User: The target is UPF0102 protein DDY38_10335 from a Bacillota bacterium.

Target sequence: MVAVPCTVAPSGVWSMNKQAVGKKGEEFAMATARAEGYQVIEHNYRCPLGEIDLILQKGDIVVFAEVKTRRGDSFGEAWESVTESKQERIRRVAAWYVRERDLCQCTFRFDVFSIHIERQPCQYRWFKDAF

Starting nanobody, numbered sequentially along the chain: QVQLVESGGGLVQAGGSLRLSCAASGSVSGILMMGWYRQAPGKQRELVAAIYIGGVPEYADSVKGRFTISRDNAKNTVYLQMNSLKPGDTAVYYCNLLQLPNRIILDYWGQGTQVTVSS

Predicted complex (target, then binder):
Amino acid sequence: MVAVPCTVAPSGVWSMNKQAVGKKGEEFAMATARAEGYQVIEHNYRCPLGEIDLILQKGDIVVFAEVKTRRGDSFGEAWESVTESKQERIRRVAAWYVRERDLCQCTFRFDVFSIHIERQPCQYRWFKDAF
Amino acid sequence: QVQLVESGGGLVQAGGSLRLSCAASGSVSGILMMGWYRQAPGKQRELVAAIYIGGVPEYADSVKGRFTISRDNAKNTVYLQMNSLKPGDTAVYYCNLLQLPNRIILDYWGQGTQVTVSS
Repeated sequence: MVAVPCTVAPSGVWSMNKQAVGKKGEEFAMATARAEGYQVIEHNYRCPLGEIDLILQKGDIVVFAEVKTRRGDSFGEAWESVTESKQERIRRVAAWYVRERDLCQCTFRFDVFSIHIERQPCQYRWFKDAF
Repeated sequence: QVQLVESGGGLVQAGGSLRLSCAASGSVSGILMMGWYRQAPGKQRELVAAIYIGGVPEYADSVKGRFTISRDNAKNTVYLQMNSLKPGDTAVYYCNLLQLPNRIILDYWGQGTQVTVSS
């Protein structure tokens, strides 16, 4: 995967709270997905069964993606993975979404974006078929 | 392939109870949801109740408190206990199963079972 340059962040003090850091990571993930030809069809999708950070589409492939954003942390498989409980929740949201939008018979994929937002250049990994 | 077999429909007086069963057989791995929809004459098919992976139930507002969905995972069977039945519950009830055995979601429907609630 070729690294995609980060959106230029304001220079100076990084005083963003957790919510602001997560939003910035999600914006980066969306830009990265668009650069690879994916359409972002949902951002922060919520339903009675839970929520998912991103839903993407490219042709007949529909992707349910979790975005993990970290400040200063190293990449590592242990903290970049999605727990079994979270995987189950994401699969429930996918089932709800598929029914709501009549997307049965599409190909479905579950991805993880792992993003270090405060590094220069911005570091990321896009784990396709993560779970 | 998955085959769904519904049972338990019939005629019942208002205020009465019925229990529907839907057994899934065949290649039953990767079940995301099993549930019940209903369709009355001249109306659109509507969700009644569903149980999702992890045991999370969902109910239509019109049946909350009166209907209970449950699943026996060992038998791949879903049940709908319908209490305090009203004439407005009269419909054909269809079992529905969503499955993700690989990367494709498959959508299965039963043949339907008639529930008739008389006053």

All structures and shifts in binding discussed here are computed, and none has been checked by experiment.

What does G54F do in the binder's CDR2?

Expert: Gly54 only grazes the target's Glu88 and Arg92. With phenylalanine there, predicted binding is weaker, so the starting design remains the template. The variant has no reliable pose, leaving it uncertain whether the ring crowds the target helix or disturbs its own loop.

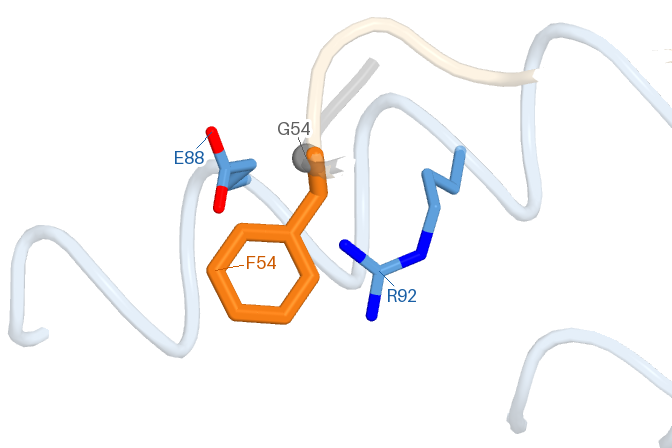
G54F is overlaid on the template's pose, with the old residue in gray, the new one in orange, and target Glu88 and Arg92 in blue. In every panel, a dashed line is a polar contact in that particular model; the text follows the consensus of the predictions, so the two can differ.

User: What about R103S in CDR3?

Expert: Arg103 rests against the target's Thr107, forms a salt bridge with its Asp129 and shares a backbone hydrogen bond with its Phe108. The modelled interaction is essentially unchanged, and the template keeps arginine. Serine retains only the backbone bond, which suggests that the side-chain contacts add little in this design.

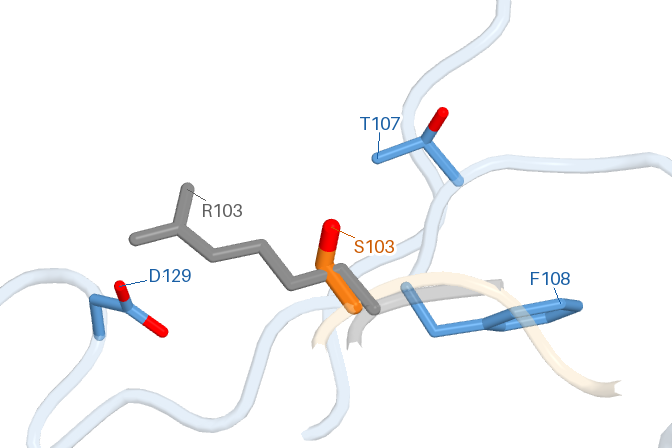
R103S is shown with target Thr107, Phe108 and Asp129.

User: How does G54S fare?

Expert: This replaces the same glycine at the edge of target Glu88 and Arg92, and it is disfavored by the calculation. No dependable pose emerges. Since small serine and bulky phenylalanine both lose ground, the loop may need a backbone shape that glycine adopts most easily.

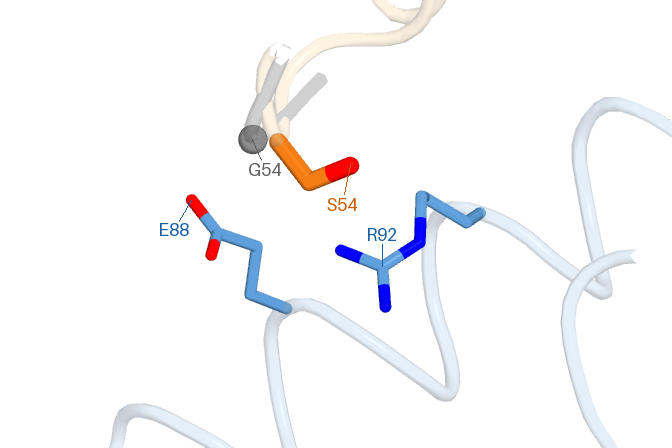
G54S is laid onto the template's pose beside target Glu88 and Arg92.

User: And L98I in CDR3?

Expert: Leu98 lightly brushes the target's Ala95, Arg99 and Cys104. The isoleucine variant is less likely to bind, by the model. Its placement is too uncertain to read contacts from, though branching closer to the backbone may fit this spot poorly.

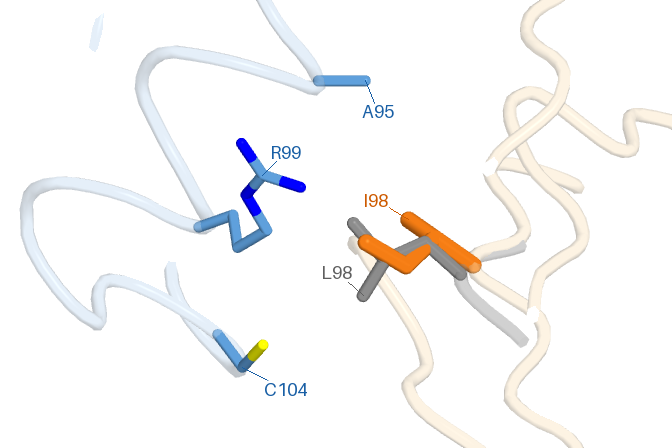
L98I appears with target Ala95, Arg99 and Cys104.

User: What happens with L32I in CDR1?

Expert: Leu32 sits against Ala95 on the target helix. The modelled interaction gets weaker, and leucine stays. There is no trustworthy pose to explain why, but the two residues are similar in size and hydrophobicity, so shape is the likely issue.

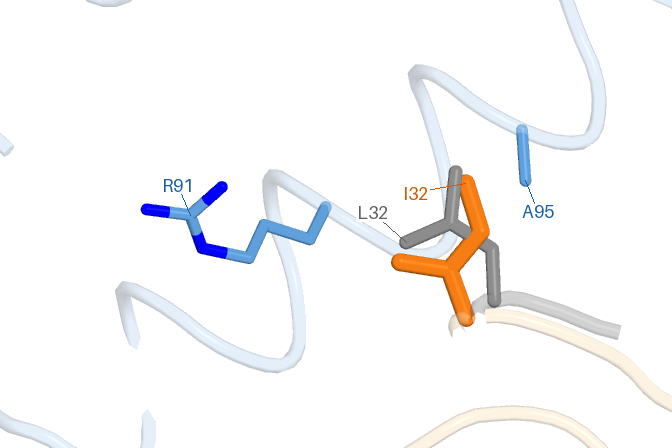
L32I is shown near target Arg91 and Ala95.

User: What does I104K do in CDR3?

Expert: Ile104 leans on Gln105 in a target loop. Predicted binding is much stronger with lysine, and this variant becomes the template. Lys104 hydrogen-bonds to the backbone of target Gln105 and to target Thr107. Elsewhere, binder Arg103 gains packing against target Phe108, while binder Asp107 loses its salt bridge to target Arg99. This polar patch probably suits a long side chain that can donate hydrogen bonds, which isoleucine cannot.

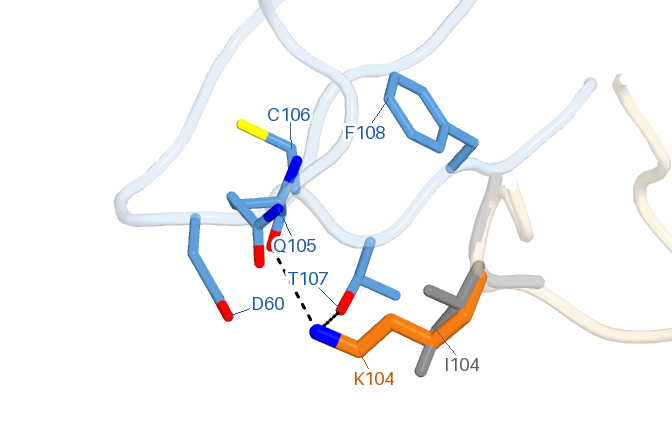
I104K is drawn with target Asp60 and Gln105 through Phe108.

User: How does R103D compare with that template?

Expert: Arg103 now lies against target Thr107 and Phe108, with its backbone bond and its bridge to target Asp129 intact. The calculation disfavors aspartate. The backbone bond and Thr107 contact survive, but the bridge and Phe108 packing go, and binder Lys104 loses its bond to target Gln105. A short acidic side chain is plausibly a poor match near Asp129 and may also unsettle its neighbor.

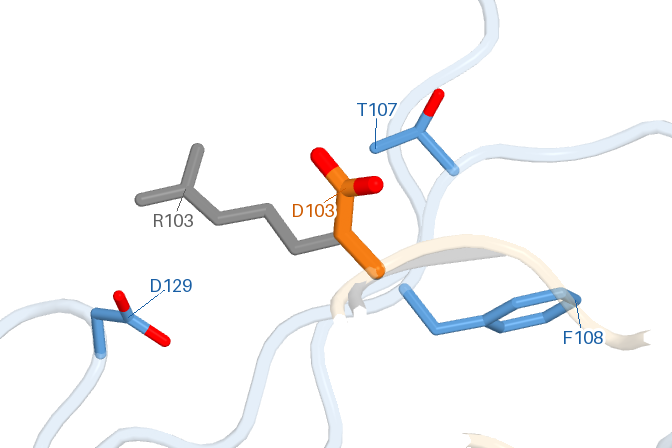
R103D appears beside target Thr107, Phe108 and Asp129.

User: What about Y52V in CDR2?

Expert: Tyr52 touches the target's Leu49, Arg92 and Ala95 and, in this template, hydrogen-bonds to its Arg99. The modelled interaction gets far weaker. The variant cannot be placed with confidence, but valine presumably lacks the reach to span those residues, and it has no hydroxyl to offer Arg99.

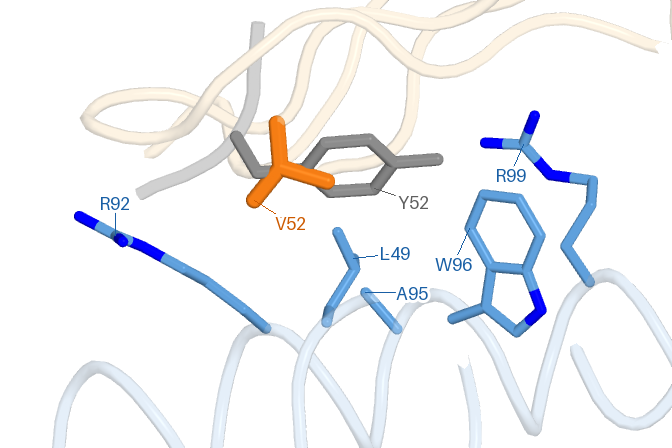
Y52V is shown with target Leu49, Arg92, Ala95, Trp96 and Arg99.

User: And L98W?

Expert: In the current template, Leu98 rests on target Arg99. Tryptophan is favored by the calculation and joins Lys104 in the template. Its ring contacts the target's Ala95, Val98, Arg99 and Cys104, probably filling space that leucine and isoleucine are too small to cover. Salt bridges also appear from binder Glu58 to target Arg99 and from binder Lys104 to target Asp60, and these may contribute. Binder Ile53 gives up its backbone hydrogen bond to target Arg92.

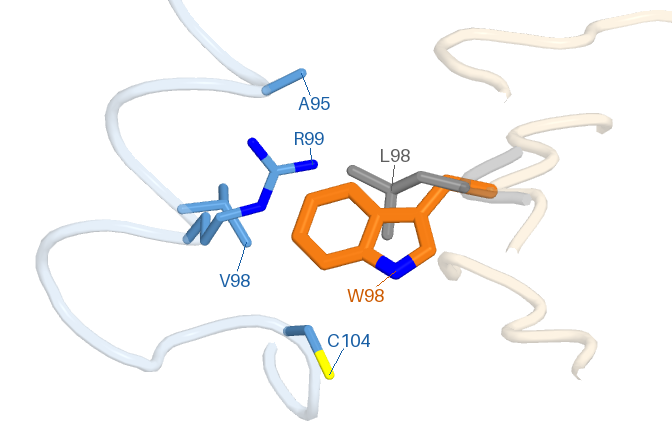
L98W is drawn with target Ala95, Val98, Arg99 and Cys104.

User: What does G54K do?

Expert: Gly54 now makes only a glancing contact with target Glu88. By the model, the lysine variant is far less likely to bind. No reliable pose supports a salt bridge to that nearby glutamate. With aromatic, small polar and charged replacements all disfavored, a need for glycine's flexibility or minimal size is the simplest inference.

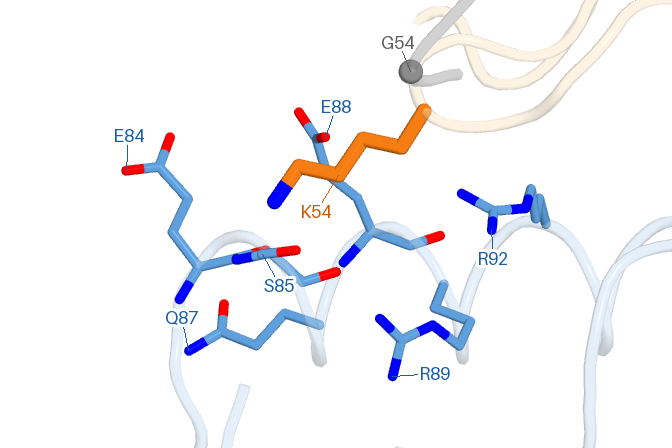
G54K is overlaid on the template's pose near target Glu84, Glu88, Arg89 and Arg92.

User: How does R103S fare on the present template?

Expert: Arg103 lies along the target's Thr107, Phe108 and Arg109 and bridges to its Asp129, although Arg109 brings a like charge close. Predicted binding is weaker with serine, so arginine stays. Ser103 keeps just the backbone bond to Phe108, while binder Lys104 picks up contact with target Cys106. The same edit is neutral in the starting design, so arginine may matter more now that it packs more broadly along the strand.

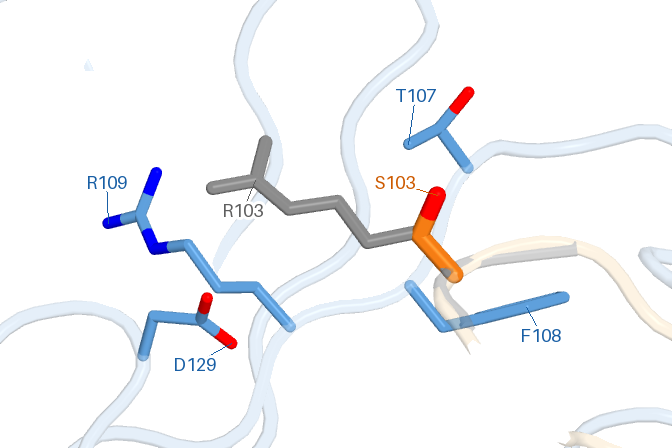
R103S is shown with target Thr107, Phe108, Arg109 and Asp129.

User: What happens with K104L?

Expert: Lys104 pairs with the target's Asp60, hydrogen-bonds to its Gln105 backbone, and both touches and bonds to its Thr107. Leucine is strongly disfavored by the calculation. The pose is uncertain, but leucine's side chain can make none of those polar links. Both it and the original isoleucine trail lysine by a wide margin, pointing to the charged tip as the useful feature.

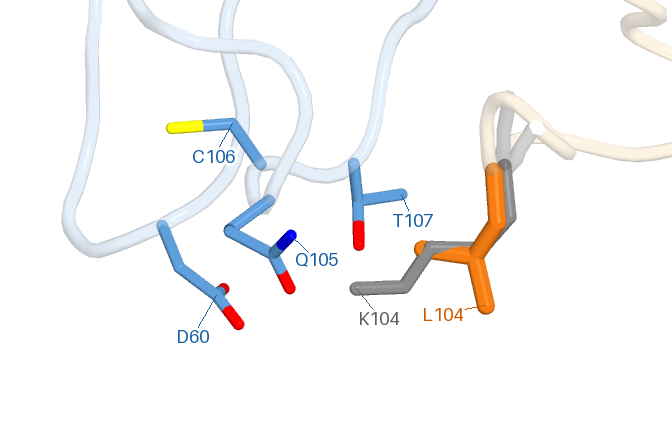
K104L appears with target Asp60, Gln105, Cys106 and Thr107.

User: And R103G?

Expert: This removes the side chain that runs along target Thr107 to Arg109 and reaches target Asp129. The modelled interaction gets weaker. Glycine preserves only the backbone bond with target Phe108, and binder Lys104 loses its bridge to target Asp60. The missing side-chain contacts likely account for this, perhaps along with a looser loop.

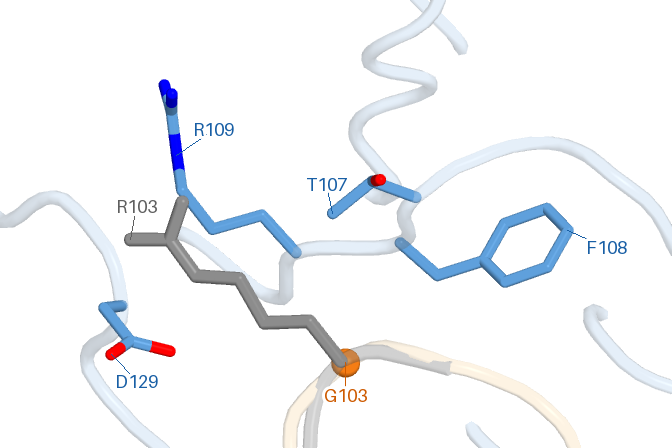
R103G is drawn beside target Thr107, Phe108, Arg109 and Asp129.

User: What about I53D in CDR2?

Expert: Ile53 nestles against Glu88, Arg91 and Arg92 on the target helix. Aspartate makes the design less likely to bind, by the model, and is not kept. It forms a salt bridge with Arg91 but sits against the negatively charged Glu88 and no longer packs with Arg92. Repulsion and lost nonpolar contact probably outweigh the new bridge.

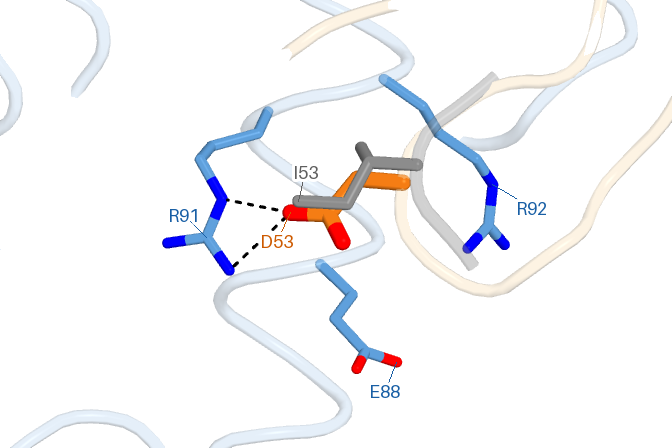
I53D is shown with target Glu88, Arg91 and Arg92.

User: What does V56Y do in the same loop?

Expert: Val56 contacts target Arg92. Predicted binding is stronger with tyrosine, and the edit enters the template. Tyr56 keeps that contact and extends to target Leu49, so the likely benefit is a ring long enough to cover both. Binder Leu47, in the framework, also meets target Arg99, while binder Tyr52 and Ile53 lose packing against target Arg92 and Arg91, respectively.

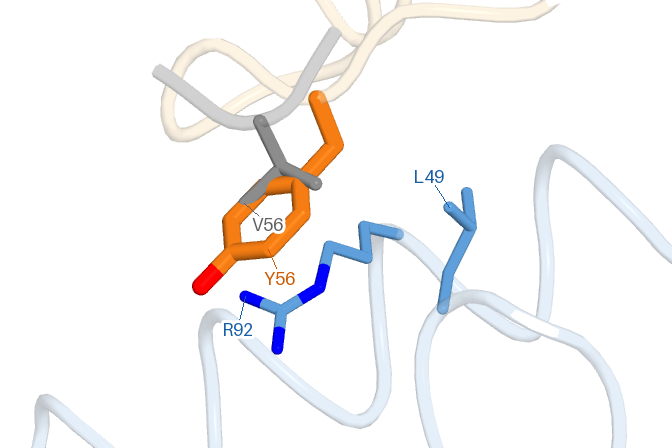
V56Y appears with target Leu49 and Arg92.

User: How does Y52L fare?

Expert: Tyr52 now lies against the target's Leu49, Ala95 and Trp96 and hydrogen-bonds to its Arg99. The calculation disfavors leucine, so tyrosine stays. Leu52 touches target Leu49 and Arg92 but misses Ala95, Trp96 and the hydrogen bond, and binder Leu47 parts from Arg99. Together with the valine variant, this suggests that hydrophobicity alone cannot replace tyrosine's ring and hydroxyl.

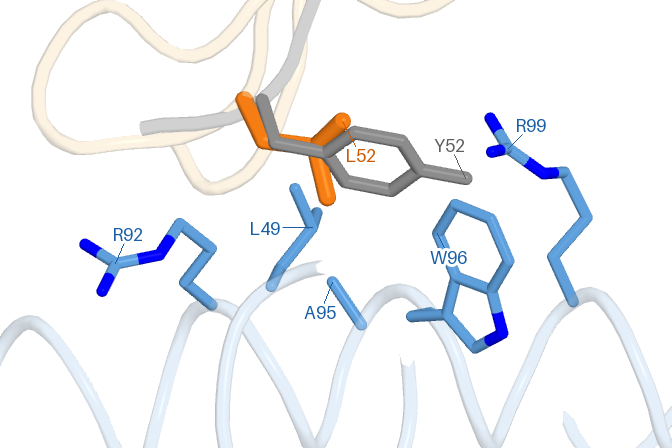
Y52L is drawn with target Leu49, Arg92, Ala95, Trp96 and Arg99.

User: Which design comes out best overall?

Expert: It is the one carrying I104K, L98W and V56Y. Its predicted binding is much stronger than the starting design's, and its interface is modelled with confidence.

Final sequence: QVQLVESGGGLVQAGGSLRLSCAASGSVSGILMMGWYRQAPGKQRELVAAIYIGGYPEYADSVKGRFTISRDNAKNTVYLQMNSLKPGDTAVYYCNLWQLPNRKILDYWGQGTQVTVSS

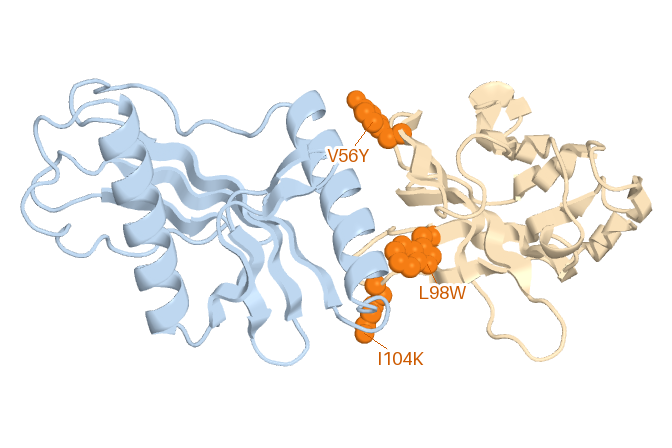
The final complex shows the target in pale blue and the binder in pale orange, with side chains that differ from the start as orange spheres.

User: What does this target want from a binder?

Expert: The predictions favor aromatic side chains around the target helix and positive ones along the neighboring strand. On the helix side, binder Tyr52 supplies a ring and a hydrogen bond to target Arg99, Tyr56 spans target Leu49 and Arg92, and Trp98 covers target Val98, Arg99 and Cys104. On the strand side, binder Lys104 reaches target Asp60, Gln105 and Thr107, while binder Arg103 pairs its backbone with target Phe108 and its charge with target Asp129. The binder's Leu47, Glu58, Leu100 and Ile105 also make contacts, though no variant tests them.

The predictions also favor keeping the binder's Leu32, a nonpolar residue at 53 and glycine at 54. They argue against smaller aliphatic residues at 52, aspartate at 53, isoleucine at 32 or 98, aliphatic residues at 104, and shortening Arg103 once Lys104 is in place.